Target, ADP-ribosylation factor-like protein 3: MSIYVIDSADKKRFEETGLELSELIDEENLKGVPVLIFANKQDLATASPASEIAEGLNLHTYRDREWQIQACSAVSGEGVQDGMNWICNNIVNKKK

Starting design, an 89-residue minibinder: SKVYDEAQSLMMRLLVFLMHRLRRLRKRKSGDAAESIMNRIFTVHRIMKHLNKIKKENNLEYVLSDEEKKRVEYMLSLSEDEVYELFSQ

Co-folded model of the target and the binder:
């Protein structure tokens, strides 16, 4: 499984960050494993919606794996447990 | 469960990746890009602290190698000022 972290308000770097993600998951050499992307909301007023993040990172090109964008707050910890819950559920569902 | 240990291991790998990018950007004096990377480093470090807190609250044991466990514990022990200094060199 892979975990990645982005700043949800930094729209101008989404393409660059998407290239980083592709490099990171390729080096892990784990085909078909779920990818969780924590989208950190440092400023809720400027945070990008999940659909915009997915387009900017080219996530729809990952046809052979499950992926999830999890909104979170690194300051408060909100969303972190939800991201871990998604990972656990995805592991269980994949075994079926 | 070992899911939290695997997540911490992946967070450590992401930190190393970001550190290398930060060092290259700093040498080229790309201030905005370097600040963006540094903010993501802070974000990863804070998430690692939250994962560790959840793990401790559930009394889960480490399944990481001794070397990897030491590196994770070192990062978890740092304040944000210490993180800034470590990655700013």
């Amino acid at each position: 499984m892979s975990i990645y972290v982005i700043d949800s308000a930094d729209k101008k770097r989404f393409e660059e960050t998407g290239l980083e993600l592709s490099e990171l998951i390729d080096e892990e050499n784990l085909k078909g494993v779920p990818v969780l992307i924590f989208a950190n909301k440092q400023d809720l007023a400027t945070a990008s919606p999940a659909s915009e993040i997915a387009e900017g990172l080219n996530l729809h090109t990952y046809r052979d794996r499950e992926w999830q964008i999890q909104a979170c707050s690194a300051v408060s910890g909100e969303g972190v447990q939800d991201g871990m819950n998604w990972i656990c559920n995805n592991i269980v569902n994949k075994k079926k | 469960s070992k899911v939290y240990d695997e997540a911490q291991s992946l967070m450590m790998r992401l930190l190393v990746f970001l550190m290398h990018r930060l060092r290259r950007l700093r040498k080229r004096k790309s201030g905005d890009a370097a600040e963006s990377i540094m903010n993501r480093i802070f974000t990863v470090h804070r998430i690692m602290k939250h994962l560790n807190k959840i793990k401790k609250e559930n009394n889960l044991e480490y399944v990481l190698s001794d070397e990897e466990k030491k590196r994770v514990e070192y990062m978890l022990s740092l304040s944000e000022d210490e993180v800034y200094e470590l990655f700013s060199q």

Two binder helices cover the site. Helix 1 runs from target M84 and C88, along the strand containing target I3, Y4 and V5, to the acidic target residues E16 and E20. Helix 2 passes from target D10 and R13 across the same strand to target F38, A74 and V80.

All structures and outcomes here are computed predictions, with nothing measured in a laboratory. Each step starts from the best design so far, and its replacements are carried forward only if the variant comes out ahead.

## Step 1: Q8L, L10E, V44S

On helix 1, Q8 has no stable partner and L10 lies against target M1, S2 and I3; on helix 2, V44 meets target V5. The replacements are predicted to be beneficial, and all three are kept. E10 retains leucine's partners, while S44 only grazes target V5. Binder R13 gains hydrogen bonds to target S2 and the L24 backbone and rests against L24, which may outweigh contacts lost by binder M11 and T43.

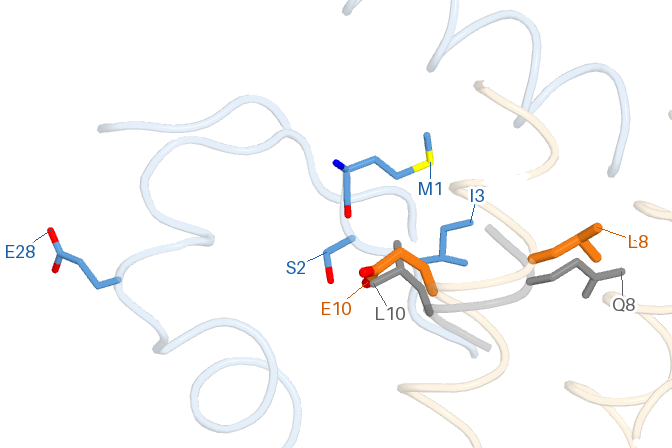
L10E and Q8L near target M1, S2 and I3, with old side chains gray, new ones orange and target residues blue. These views use one predicted model apiece and draw its polar contacts as dashes; the description keeps to bonds found in a majority of the models.

## Step 2: E6Y, I54H

Binder E6 touches target M1, and I54 rests on target V80 and Q81. The pair is predicted to be neutral. Y6 adds a hydrogen bond to the target M1 backbone and reaches target I91, but H54 only skims target Q81, so gain and loss may cancel.

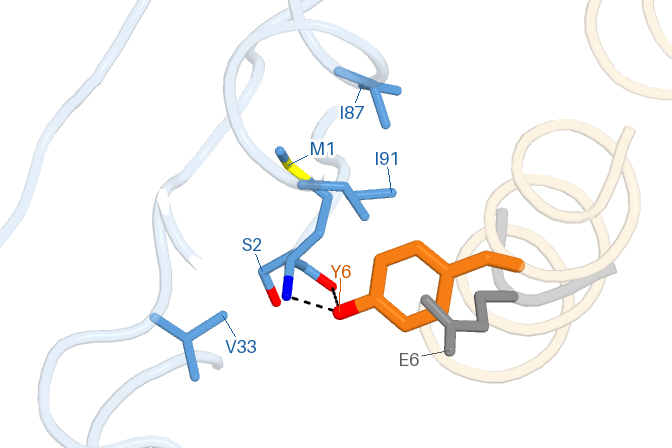
E6Y beside target M1, I87 and I91.

## Step 3: L14W, F17Y

In helix 1, L14 covers target Y4 and V5, and F17 lies on target E20, E23 and L24. The variant comes out behind in the prediction. W14 keeps the same partners, Y17 loses target E23, and binder R13 lets go of target S2 and L24. The larger side chains may displace this stretch of helix.

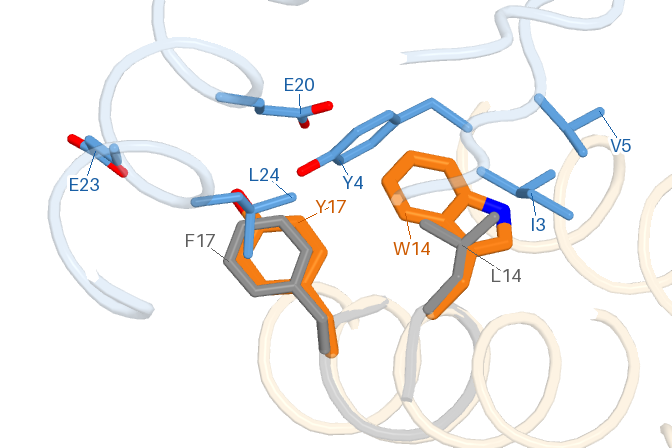
L14W and F17Y among target Y4, V5, E20, E23 and L24.

## Step 4: A7I, I47T

Binder A7 sits against target M84, while I47 meets target V5, F38 and A74. These replacements are predicted to destabilize the complex. I7 additionally reaches target I3 and I87, but T47 keeps only target F38. A smaller, polar residue probably suits that hydrophobic patch poorly, though crowding at position 7 could also contribute.

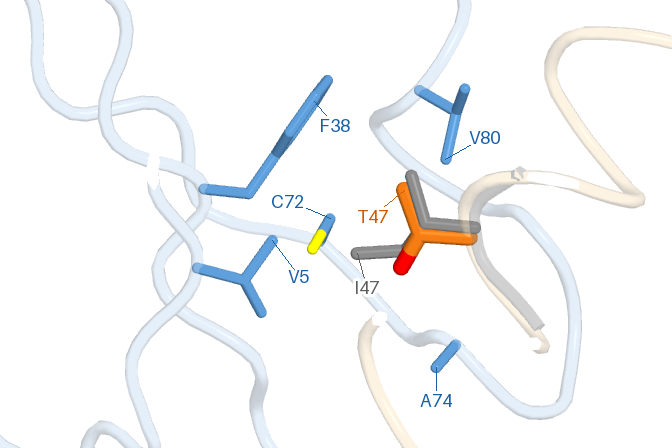
I47T facing target V5, F38 and A74.

## Step 5: E6D, R21E, R40Y

Binder E6 touches target M1, and R21 forms salt bridges with target E16 and E20. R40 also pairs with target E20 and hydrogen bonds to target Y4 and the V5 backbone. The predicted effect is strongly deleterious. No reliable bound arrangement emerges, so the new contacts are unknown. Removing two positive charges and adding a negative one beside target E20 is a plausible cause.

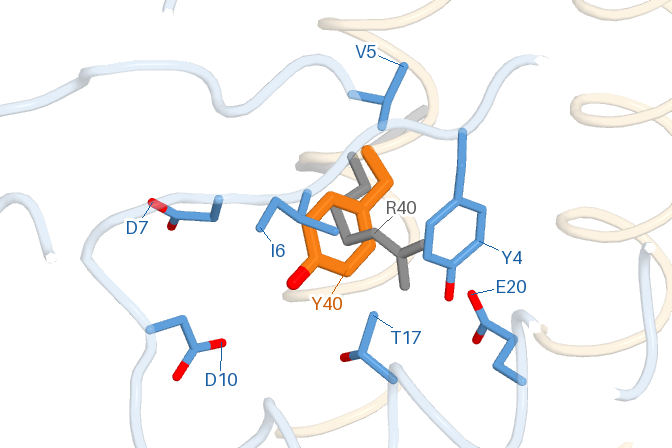
R40Y, overlaid on the earlier design's pose, near target Y4, V5 and E20.

## Step 6: A7L, E10K

Binder A7 contacts target M84, and E10 lies along target M1, S2 and I3. The prediction puts this pair behind. L7 gains target M1, I3 and I87, yet K10 retains only target M1, and binder R13 loses its partners. As in step 4, extra contacts from a bulkier residue 7 bring no net benefit; either that bulk or the charge reversal may shift helix 1.

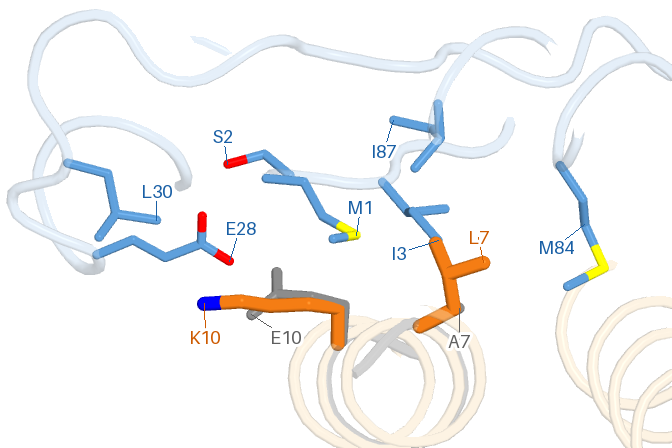
A7L and E10K with target M1, S2, I3, M84 and I87.

## Step 7: R21K, R46K, L51I

Binder R21 bridges to target E16 and E20, R46 leans on target A74, and L51 covers target V80 and M84. The outcome is predicted to be neutral. K21 keeps the salt bridge to target E20, K46 stays on target A74, and I51 on target M84. Preserving charge and hydrophobic character seems sufficient here.

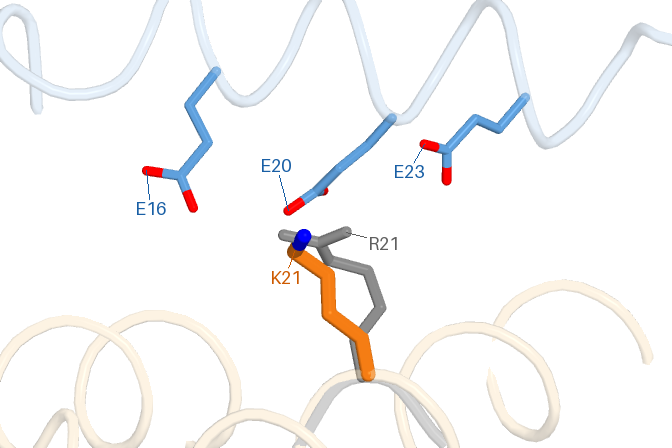
R21K opposite target E16, E20 and E23.

## Step 8: E10D, S36T, R40K

Binder E10 meets the target's first three residues, S36 hydrogen bonds to target D10 and touches target R13, and R40 links target Y4, V5 and E20. The variant comes out level in the prediction. Binder D10 loses target S2, and T36 bonds to target R13. K40 gives up the backbone bond but still engages target Y4 and E20, suggesting that lysine can do much of arginine's work.

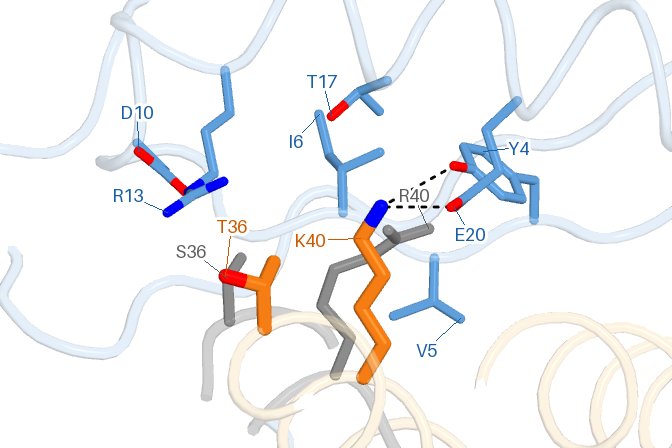
R40K and S36T near target Y4, D10, R13 and E20.

## Step 9: F17Q, D32P, L51A

Binder F17 rests on target E20, E23 and L24, the D32 backbone hydrogen bonds to target R13, and L51 contacts target V80 and M84. Together the replacements are predicted to be deleterious. Q17 keeps only target L24, P32 has no lasting contact, A51 hardly reaches the target, and binder R13 disengages. Lost hydrophobic packing is a likely cause, though no single replacement can be blamed.

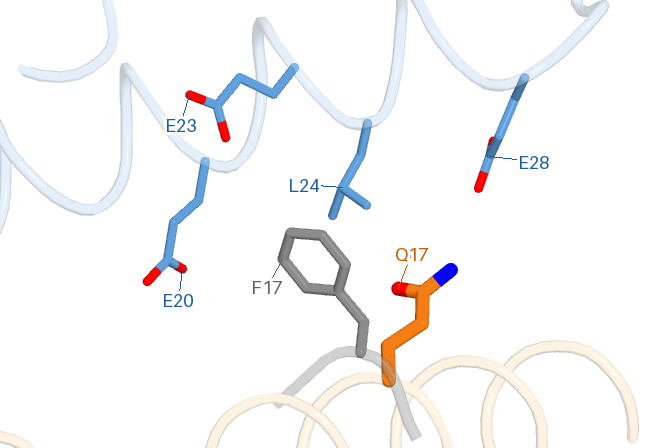
F17Q beside target E20, E23 and L24.

## Step 10: F17V, S44D, R46E

Binder F17 lies on the target helix bearing E20 and L24, S44 grazes target V5, and R46 touches target A74. This variant falls far behind in the prediction. Its placement is too uncertain to read contacts from. Possible reasons include reduced packing at position 17 and the cost of burying aspartate beside a hydrophobic strand residue.

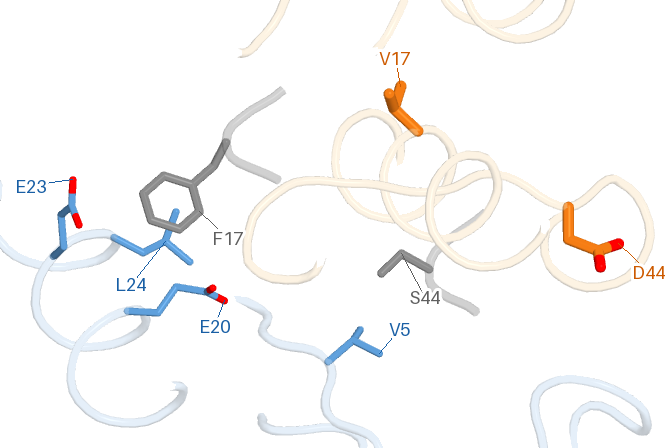
F17V and S44D, overlaid on the earlier design's pose, with target V5, E20, E23 and L24.

## Step 11: R40A, I47T, L51V

Along helix 2, R40 bonds to target Y4, V5 and E20, I47 meets target V5, F38 and A74, and L51 covers target V80 and M84. The set is predicted to destabilize the complex greatly. A40 holds none of arginine's partners, T47 loses target A74, and V51 loses target V80. Helix 1 also sheds contacts. Since I47T accompanies a smaller setback in step 4, losing the R40 network probably adds to the damage.

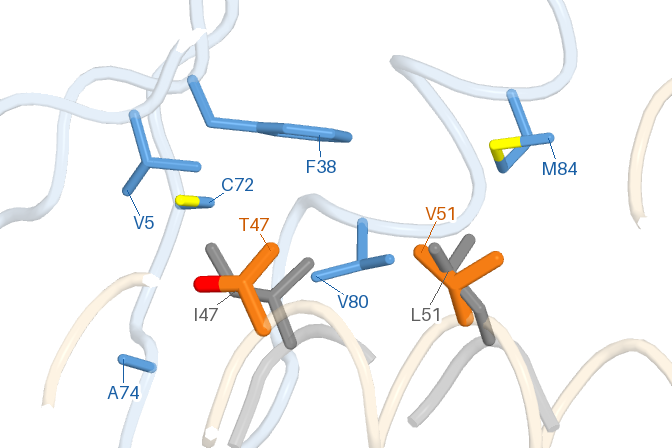
I47T and L51V against target V5, F38, A74, V80 and M84.

## Step 12: L14I, R40K, R46W

Binder L14 and R40 both engage target Y4 and V5, R40 also pairs with target E20, and R46 rests on target A74. The prediction is essentially unchanged. I14 now touches target I3, Y4 and L24, while W46 stays on target A74. K40 bonds to target T17 and keeps the salt bridge, again suggesting that positive charge matters there.

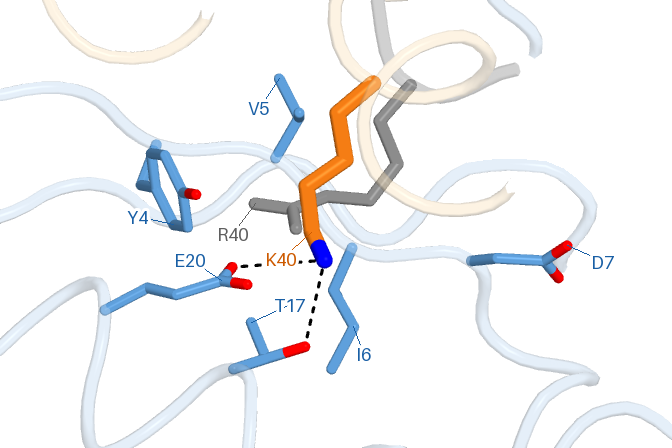
R40K among target Y4, V5, T17 and E20.

## Step 13: M11I, L18F, A33K

Binder M11 contacts target I3, while L18 and A33 only brush target E20 and R13, respectively. These replacements are predicted to be neutral. I11 keeps target I3, F18 remains at the margin, and K33 reaches target E16. The central contacts appear undisturbed.

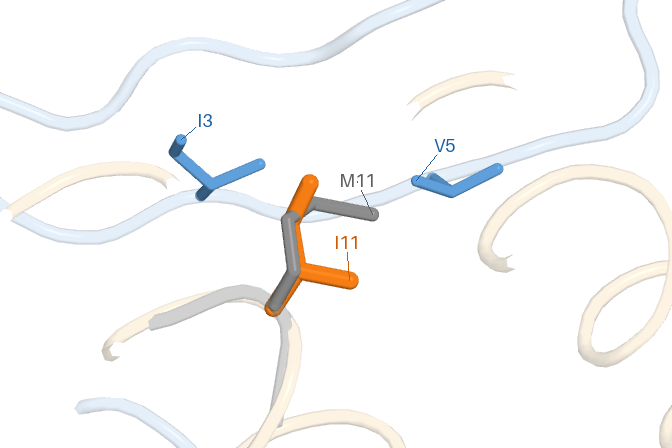
M11I next to target I3 and V5.

## Step 14: A7H, R40Y, H50M

Binder A7 meets target M84, R40 ties together target Y4, V5 and E20, and H50 hydrogen bonds to the backbone of target A74 and G77. The combination is predicted to be strongly deleterious. No trustworthy binding geometry results. Both variants containing R40Y fare this way, consistent with a need for positive charge there, although neither tests it alone.

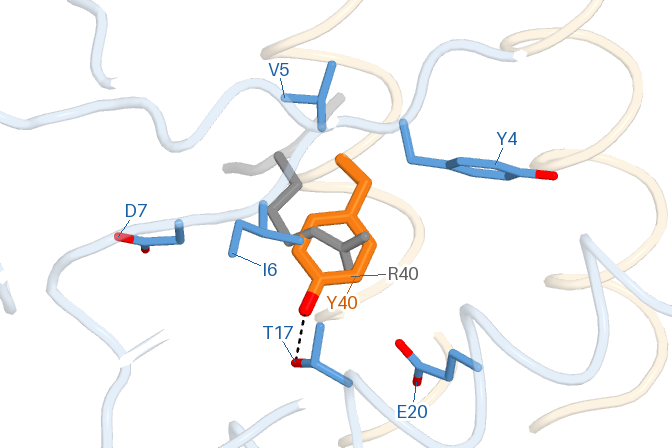
R40Y with target Y4, V5, T17 and E20.

## Step 15: H20F, T43D

Binder H20 has no regular partner, and T43 sits on target V5 and N40. The pair comes out even in the prediction. F20 stays out of contact, while D43 trades target V5 for target A74 and a hydrogen bond to target N40. That polar partner may help accommodate the charge.

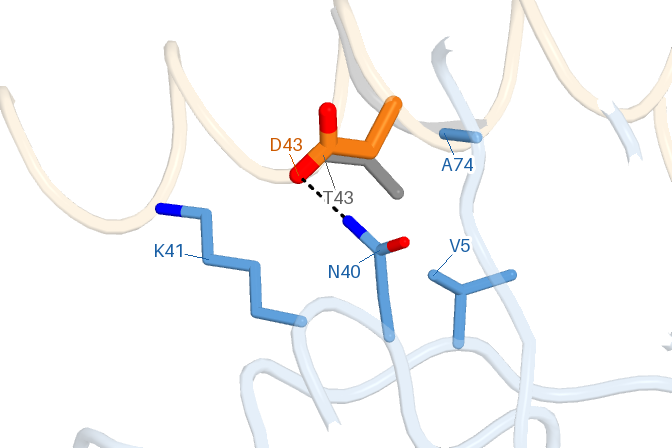
T43D near target V5, N40 and A74.

## Step 16: E10Y, L14Q

Binder E10 and L14 together line the target from M1 to V5. Replacing them is predicted to destabilize the complex. Y10 loses target M1, Q14 makes only glancing contacts, and binder R13 releases target S2 and L24. Polar glutamine is probably a poor substitute for the leucine or isoleucine that fits this surface.

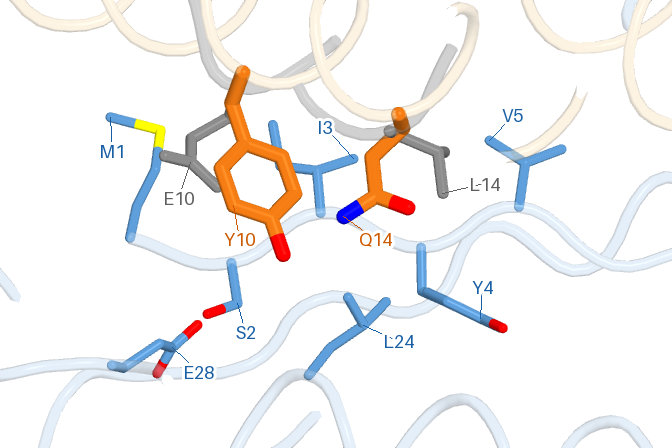
E10Y and L14Q along target M1 through V5 and L24.

## Step 17: H50N, K55M

Binder H50 bonds to the backbone of target A74 and G77 and rests on target G77 and V80; K55 has no consistent contact. The variant comes out ahead in the prediction, and both replacements are kept. N50 preserves these contacts except the hydrogen bond to target G77, and M55 remains unengaged. Compact asparagine may fit the loop more comfortably, but the contacts do not explain the gain.

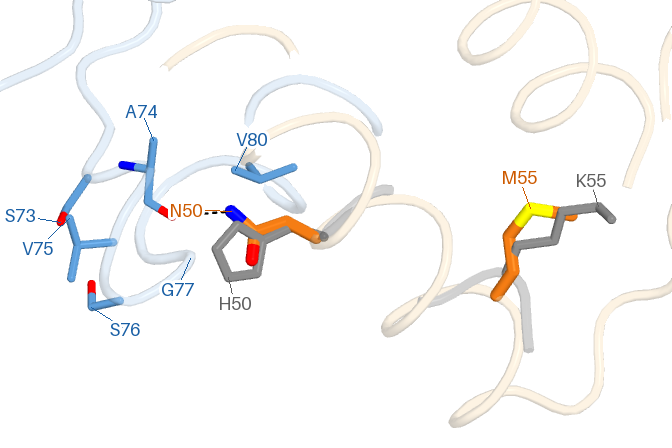
H50N and K55M with target A74, G77 and V80.

## Step 18: K2S, I37V

Binder K2, at the start of helix 1, has no stable partner, and I37 in helix 2 just brushes target E20. The pair is predicted to be beneficial and is kept. Neither new residue makes a lasting contact, and binder N50 no longer rests on target G77, so the interface offers no clear explanation.

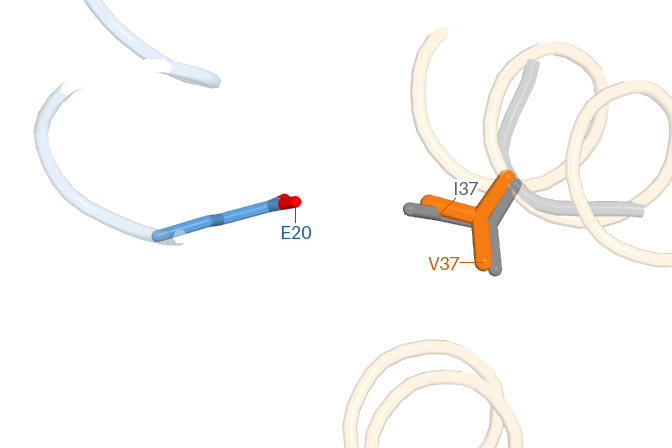
I37V near target E20.

## The resulting design

The best design overall carries K2S, Q8L, L10E, I37V, V44S, H50N and K55M. It comes out far ahead of the start in the prediction, with a confidently modelled interface.

Its sequence: SSVYDEALSEMMRLLVFLMHRLRRLRKRKSGDAAESVMNRIFTSHRIMKNLNKIMKENNLEYVLSDEEKKRVEYMLSLSEDEVYELFSQ

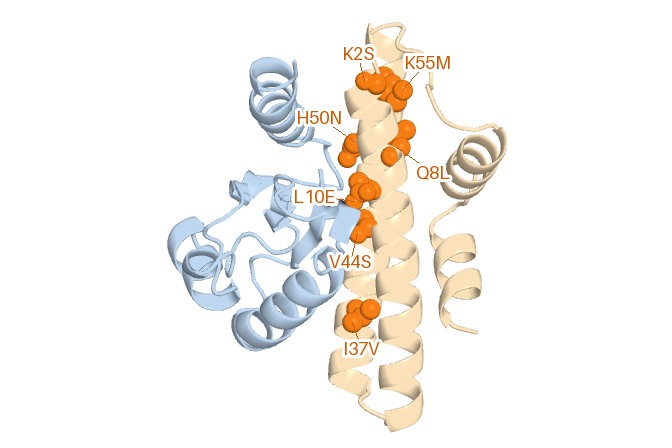
The whole final complex, with the target pale blue, the binder pale orange and side chains that differ from the start as orange spheres.

## What this target wants

The predictions favor positive charge at binder positions 21 and 40, facing target E20, with lysine tolerated in place of arginine. They also favor hydrophobic cover: binder M11 and L14 on the target strand, F17 on target L24, I47 on target V5 and F38, and V3, Y4, a small A7 and L51 around target M84. Isoleucine is tolerated at positions 11, 14 and 51.

Polar contacts complete the modelled interface. Binder N50 bonds to the target A74 backbone, and binder R13, supported perhaps by an acidic residue at position 10, reaches target S2 and L24. Every variant seen to lose those R13 contacts comes out behind.

The predictions disfavor combinations that remove the positive charges, enlarge position 7, put tryptophan or glutamine at 14, or make 17, 47 and 51 smaller or more polar. Because replacements are always tested in groups, each of these preferences remains an inference.